Nanobody variants against a YhcH/YjgK/YiaL family protein

The target is a YhcH/YjgK/YiaL family protein from Lachnospiraceae: MILGKLKNIGRYAGLYANLDKAIRFLEENNPMDFEAGSYPIDGDEVYMNRFDYWTEPEGEIFEGHRDYLDIHIAADGCEYLCCAPAEELQVKEAYSREGDCCLYTGKPKVRFLMGEGDFAICFPEDAHMPKISTGKPEYVRKAVIKVRLRQEAE

The starting nanobody, numbered sequentially along its chain: QVQLVESGGGLVQAGASLRLSCAASGSLLDYPGGYLGWYRQAPGKQRELVAAIKSYGITTNYADSVKGRFTISRDRAKNMVYLQMNSLKPEDTAVYYCNFLVEFPRRLYVSWGQGTQVTVSS

In silico complex, binder last:
Amino acid sequence: MILGKLKNIGRYAGLYANLDKAIRFLEENNPMDFEAGSYPIDGDEVYMNRFDYWTEPEGEIFEGHRDYLDIHIAADGCEYLCCAPAEELQVKEAYSREGDCCLYTGKPKVRFLMGEGDFAICFPEDAHMPKISTGKPEYVRKAVIKVRLRQEAE
Amino acid sequence: QVQLVESGGGLVQAGASLRLSCAASGSLLDYPGGYLGWYRQAPGKQRELVAAIKSYGITTNYADSVKGRFTISRDRAKNMVYLQMNSLKPEDTAVYYCNFLVEFPRRLYVSWGQGTQVTVSS
């Protein structure tokens, strides 16, 4: 898991070719200039989900992915992104290839307060629970960039 | 696929009320984790989300600019979403869009209505 300021995300170039594409997109574009929707950056390899919501009380269910990492970016308010290593959690619902998603139960190890100018990268081992309120429901404008990790290395 | 059709817009005086209606259809409307909402777009601005209701349950949320004046509701039997707008102000002048949003399976699915104009004269 990588947490930081969006202005410094370029430091992480060179880890994955598809991550470099996402980093370049973020250096050239503001995700908050996009209306709610799903936007290809490079077909299915790299794409952005842009959406708005009100934060909710902390629950017990984490999600994890296998084929993609997530880059979380928030503006206009704050949320907690709650995280734990997936290996420390209990599987609630087995991995579904259709959704690229496994559900887990347990307690967070990290509560990252994410606001304007922050980012979080969640790798497959980083189970996460986004959209968590800091006390009361708060309006958040959010982007999640999905980055396919699988390189053809068989 | 979700289809959304708005109605009930018009020209009113400041302080008046309007009720917007949205006829919603499609199999995804009751999928868990979905939201039905109302966006508005004033000239030269981005669309802003002003009210939302979860596809399951009764949880509603409002933008601060409309809180206490607007009420979102859903009639699931009729597949209708309503926005009751009271104490209208000139600042509420916009095209109002009904919206459905859900993450299923890997992608965000977003459906928009065509919009209905609301104009509030001073």

All structures and outcomes here come from computational prediction and may not match how these proteins really bind.

1. N61L/R106E is predicted to bind far more weakly than the starting design, our initial baseline. There, binder Asn61 in CDR2 rests against target Trp54, while Arg106 in CDR3 forms a salt bridge with target Asp67 and hydrogen bonds to the backbone of Arg97 and Glu98. The variant has no reliable pose. A glutamate would plausibly be repelled by these acidic neighbors, though N61L may contribute too.

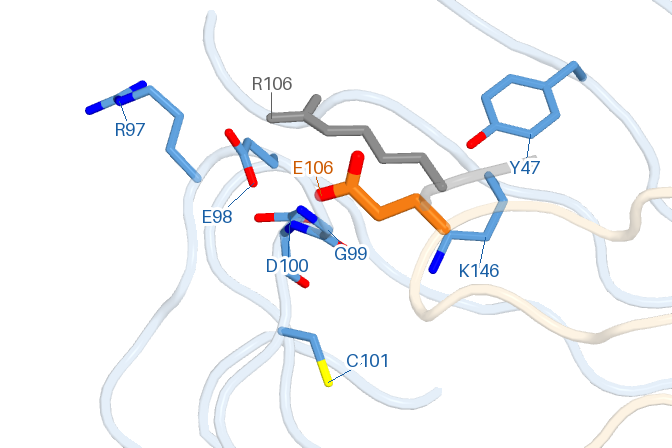
R106E laid onto the starting pose near target Tyr47, Arg97, Glu98 and Asp100, with the old side chain gray, the new one orange and target residues blue. In every panel, a dashed line is a polar contact in that particular model; the discussion ignores those that don't recur across predictions.

2. Y56R/R106G is computed to be favorable and becomes the baseline. Binder Gly106 gives up the arginine's side-chain contacts but keeps the backbone hydrogen bond to target Tyr47, and binder Pro105 moves its packing from target Glu98 to Gly99. Glycine may let the loop settle more easily, and it removes a positive charge near target Arg148. Position 56 in CDR2 makes no lasting contact with either side chain, but an indirect effect remains possible.

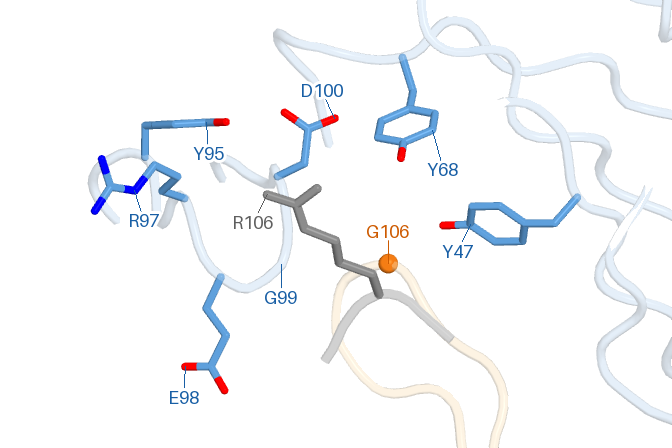
R106G beside target Tyr47, Arg97, Glu98, Gly99 and Asp100.

3. Y35T/K54F/G106V/L108Y is predicted to weaken binding greatly, and no dependable pose emerges. In the baseline, binder Tyr35 in CDR1 and Lys54 in CDR2 both engage target Glu56, by a hydrogen bond and a salt bridge. Threonine is much shorter, and phenylalanine cannot pair with a charge. The CDR3 edits add bulk at Gly106 and where Leu108 lies against target Gly37, Asn49 and Phe51. Any of these could be responsible.

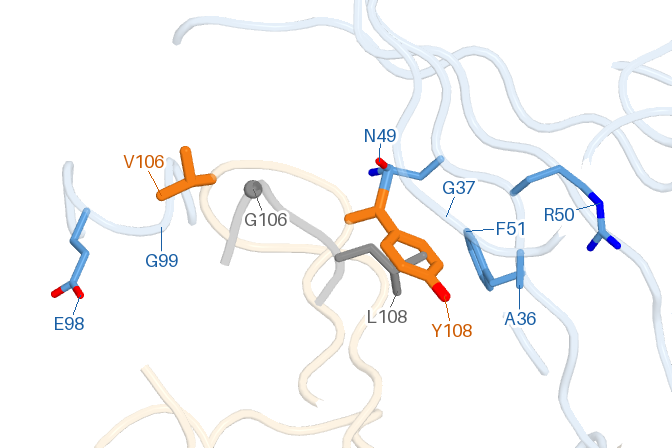
L108Y and G106V near target Gly37, Asn49, Phe51, Glu98 and Gly99.

4. K54R/L108V is computed to be strongly unfavorable. Binder Arg54 preserves the salt bridge to target Glu56, and Val108 still packs against target Asn49 and Phe51. However, neither Val108 nor binder Val110 now reaches target Gly37, and framework Gln46 loses its hydrogen bonds to target Arg141 and the Met32 backbone. The interface seems to loosen in this setting, although the penalty is surprisingly large for such conservative edits.

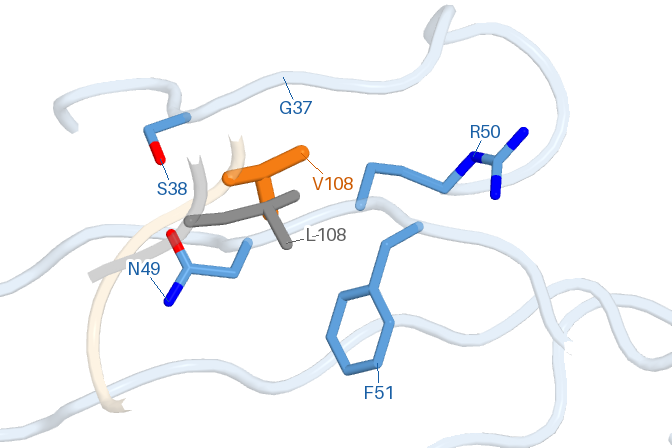
L108V beside target Gly37, Ser38, Asn49 and Phe51.

5. With P105G/R107L, the nanobody is predicted to bind much more weakly. It adopts a different pose, in which the Gly105 backbone hydrogen-bonds to target Glu63 and Lys146. Binder Arg107 had formed a salt bridge with target Asp44 and lain against Tyr47, whereas leucine only grazes Tyr47 and Asn49. Losing that charged anchor while swapping a rigid proline for glycine may leave CDR3 poorly positioned.

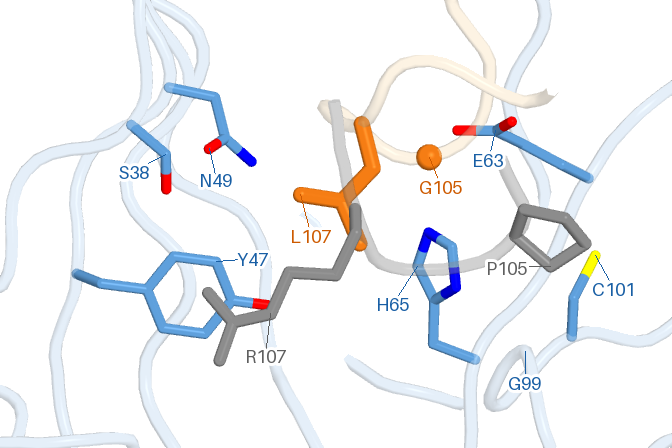
R107L and P105G with target Tyr47, Asn49, Glu63 and Gly99.

6. Y35N/N61T/L101V/E103D is predicted to weaken binding substantially. The pose shifts, with binder Asn35 hydrogen-bonding to target Trp54 and Tyr139 in place of Glu56, and Thr61 packing on the same rings. In CDR3, Asp103 retains the glutamate's contacts with target Phe51 and Lys131, but Val101 only brushes Phe51, where leucine had packed. Binder Gln46 loses its hydrogen bonds and Leu49 leaves target Trp54. The new contacts apparently fail to make up for these losses.

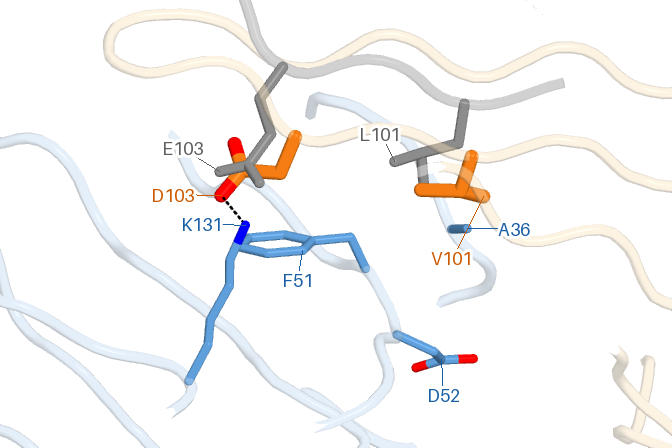
E103D and L101V near target Ala36, Phe51, Asp52 and Lys131.

7. A52W/L101Y/E103Y/L108S is computed to be highly unfavorable, with no trustworthy pose. Binder Ala52 in CDR2 sits against target Trp54, where a tryptophan may not fit. The other edits all replace binder residues that touch target Phe51, putting large rings at 101 and 103 and a small polar group at 108. The salt bridge from Glu103 to target Lys131 also becomes impossible.

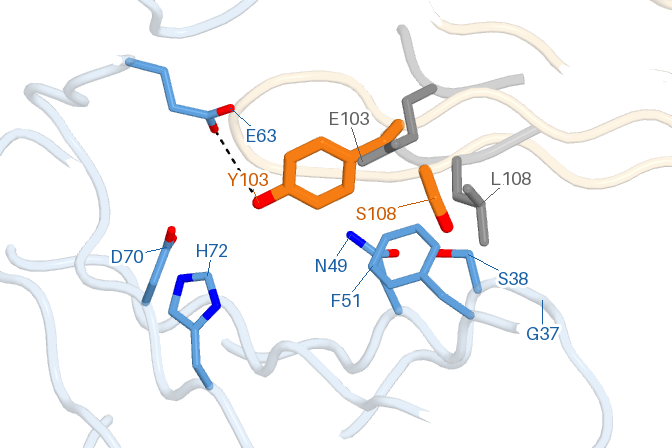
L108S and E103Y with target Gly37, Asn49, Phe51 and Glu63.

8. A52S/L101R/G106K/V110P is predicted to bind far more weakly, and its placement is uncertain. Serine adds polarity against target Trp54, arginine brings a charge toward target Phe51, and lysine restores a long side chain at binder position 106. Proline could distort the backbone where binder Val110 meets target Ala36 and Gly37. These effects cannot be separated.

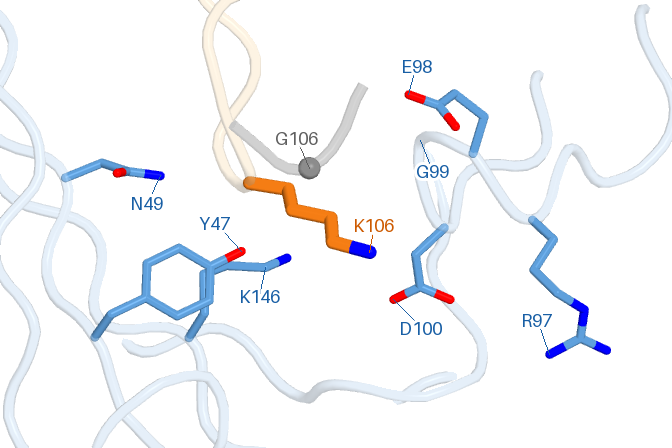
G106K near target Tyr47, Glu98, Asp100 and Lys146.

9. For Y35R/R107M, the computed effect is very unfavorable. Methionine could in principle lie on target Tyr47 as binder Arg107 does, but it cannot form the salt bridge to target Asp44. An arginine at binder position 35 might seem a good partner for target Glu56, yet the model settles on no convincing pose, so charge matching there is evidently not enough in this combination.

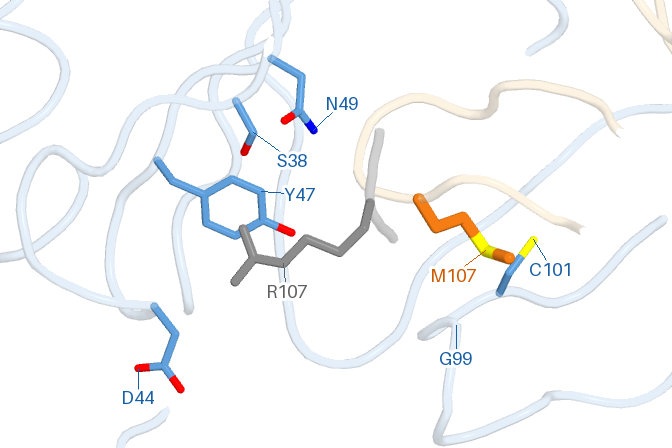
R107M beside target Ser38, Asp44, Tyr47 and Asn49.

10. N61I/L101F/E103P/R107N is predicted to weaken binding severely. Isoleucine and phenylalanine look like reasonable partners for target Trp54 and Phe51, but the variant cannot be placed reliably. Binder Pro103 and Asn107 lack the charges that paired with target Lys131 and Asp44, and proline also restricts the CDR3 backbone. Either could outweigh any gain in hydrophobic packing.

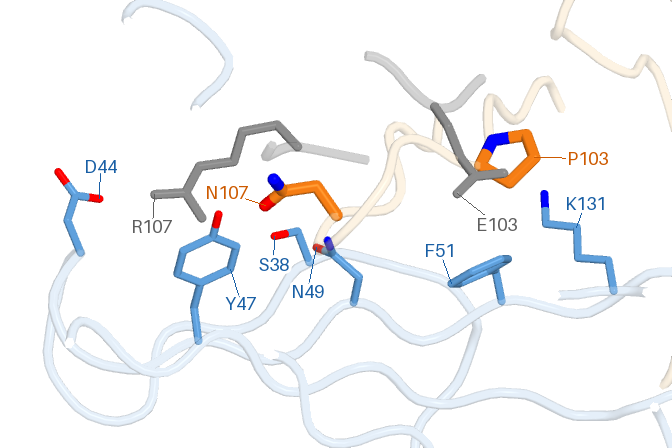
R107N and E103P laid onto the baseline pose, near target Asp44, Tyr47, Phe51 and Lys131.

11. A52I/L101I/G106S/L108Y is computed to be strongly unfavorable and gives no credible pose. It puts branched isoleucines against target Trp54 and Phe51 and takes away the backbone freedom of binder Gly106. As in variant 3, a tyrosine replaces binder Leu108, which suggests limited room over target Gly37, Asn49 and Phe51, though neither variant tests that edit alone.

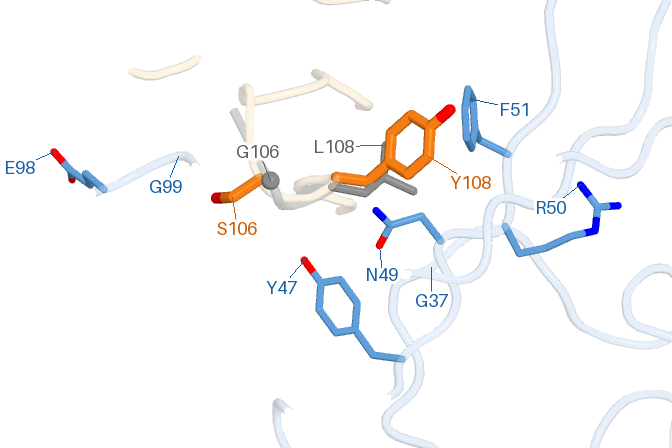
L108Y and G106S laid onto the baseline pose, near target Gly37, Tyr47, Asn49 and Phe51.

12. Y35K/N61W is predicted to bind much more weakly. Binder Lys35 leaves target Glu56 for a salt bridge with Asp52 and a hydrogen bond to Tyr139, and both new side chains pack against target Trp54 and Tyr139. But the pose shifts, and framework Tyr39 loses its hydrogen bond to target Asp52, while Gln46 loses those to Met32 and Arg141. The local gains seem to come at the framework's expense.

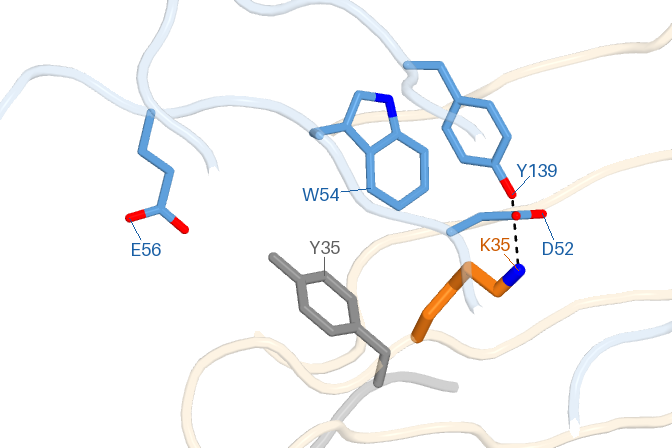
Y35K with target Asp52, Trp54, Glu56 and Tyr139.

13. K54Y/E103W is computed to be markedly unfavorable, leaving the pose unresolved. Both edits exchange a charged binder residue for a bulky aromatic one, ruling out the salt bridges from Lys54 to target Glu56 and from Glu103 to target Lys131. Lost charge pairing and crowding near target Phe51 are both plausible causes.

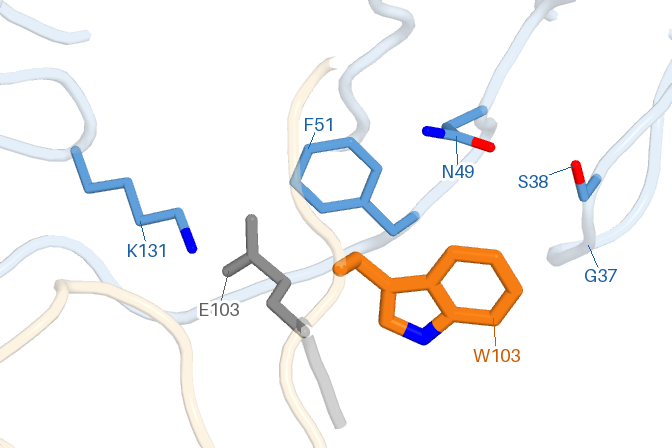
E103W near target Gly37, Asn49, Phe51 and Lys131.

14. K54R/P105R/L108V/Y109V is predicted to strengthen binding and becomes the baseline. Binder Arg105 trades proline's contact with target Gly99 for packing and a salt bridge with Glu98, while Arg54 holds target Glu56. Val108 now packs against target Gly37, Asn49 and Phe51 and adds a backbone hydrogen bond to Asn49. The gain comes despite binder Glu103 losing its salt bridge to target Lys131, Gln46 its bond to Met32, and Val110 its contact with Gly37. Since K54R/L108V alone fared badly in variant 4, the rescue comes from P105R, Y109V or both. The new salt bridge is the more visible explanation, as position 109 has no persistent target contact, but Val109 could help shape the loop.

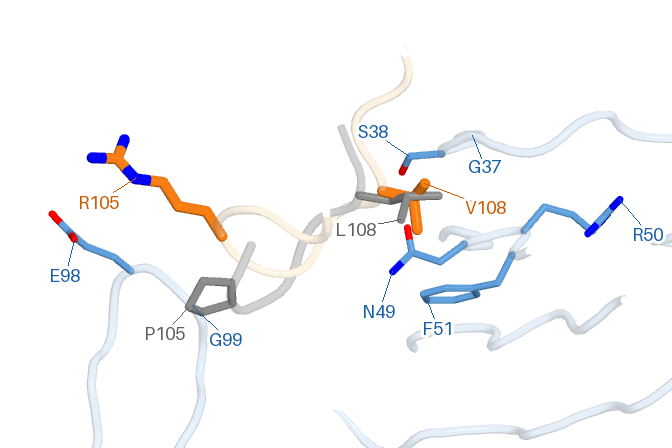
L108V and P105R with target Gly37, Asn49, Phe51, Glu98 and Gly99.

15. Y31D/V102L is computed to be essentially neutral and is not carried forward. Neither binder position, in CDR1 and CDR3 respectively, makes a sustained target contact before or after. Elsewhere, binder Glu103 regains its salt bridge to target Lys131 and Arg107 hydrogen-bonds to target Ser38, while Val110 leaves target Ala36, with no clear net effect.

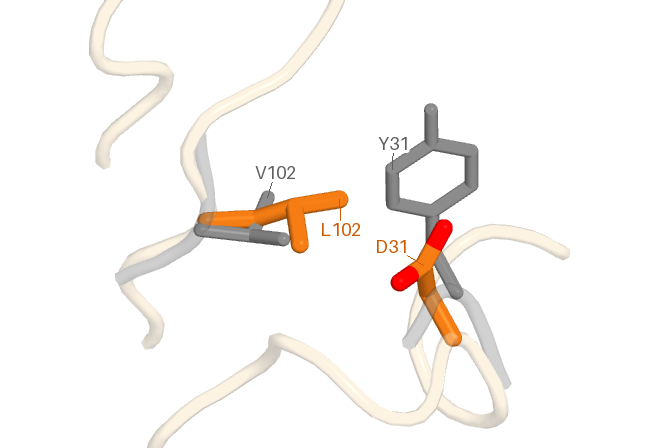
Y31D and V102L, with no target residue close enough to be drawn.

16. L29A/G57D/L101E/F104Y is predicted to weaken binding, so the baseline stands. Of these binder positions, only 101 engages the target. Leucine there now merely skims target Ala36, whereas glutamate hydrogen-bonds to the backbone of target Asp52 but also sits close to its negative charge. Binder Val108 gains a backbone hydrogen bond with target Ser38, but framework Arg47 loses its salt bridge to target Glu35. That loss and the repulsion are plausible causes, though the other edits may act indirectly.

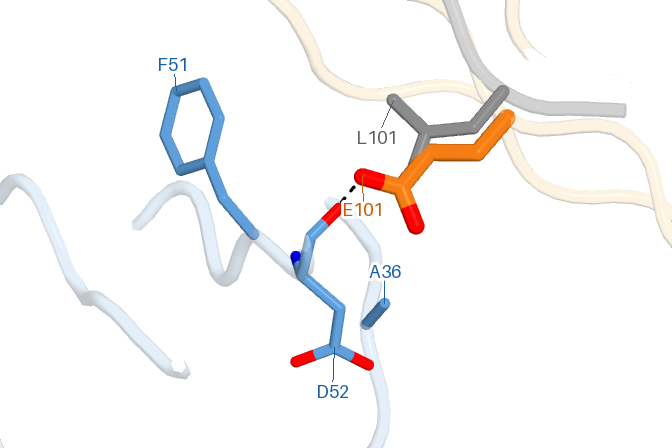
L101E beside target Ala36, Phe51 and Asp52.

The best design is variant 14, which carries K54R/Y56R/P105R/R106G/L108V/Y109V relative to the start. It is predicted to bind far more tightly than the starting nanobody, with moderate confidence in the modelled interface.

Its sequence is: QVQLVESGGGLVQAGASLRLSCAASGSLLDYPGGYLGWYRQAPGKQRELVAAIRSRGITTNYADSVKGRFTISRDRAKNMVYLQMNSLKPEDTAVYYCNFLVEFRGRVVVSWGQGTQVTVSS

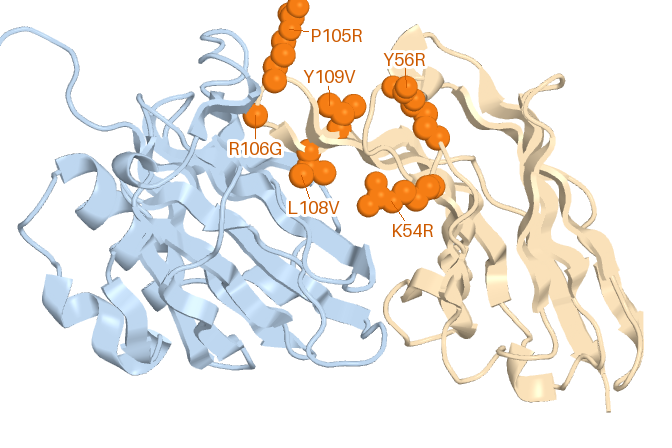
The whole final complex, with the target pale blue, the binder pale orange and the side chains that differ from the start as orange spheres.

For this target, the predictions favor positive charges facing its acidic loop residues: binder Arg47 with target Glu35, Arg54 with Glu56, Arg105 with Glu98, and Arg107 with Asp44. In CDR3 they favor glycine at 106, whose backbone bonds to target Tyr47 and Asn49, and compact hydrophobic side chains at 108 and 110 over target Ala36, Gly37, Asn49 and Phe51. Valine at 108, like arginine at 54, is supported only alongside Arg105 and Val109.

The modest side chains of binder Leu49, Ala52 and Asn61 cover target Trp54, with Leu49 also reaching Tyr139. Framework Tyr39 and Gln46 supply hydrogen bonds to target Asp52 and Arg141. Binder Tyr35 is absent from the final contacts, but every variant replacing it fared poorly, so it is safer kept.

The predictions argue against removing the positive charge at binder positions 54 or 107, placing acidic residues at 101 or 106, adding bulky rings at 52, 103 or 108, and gaining local contacts by displacing the framework. Every edit was tested in company, so these preferences are inferences from combinations.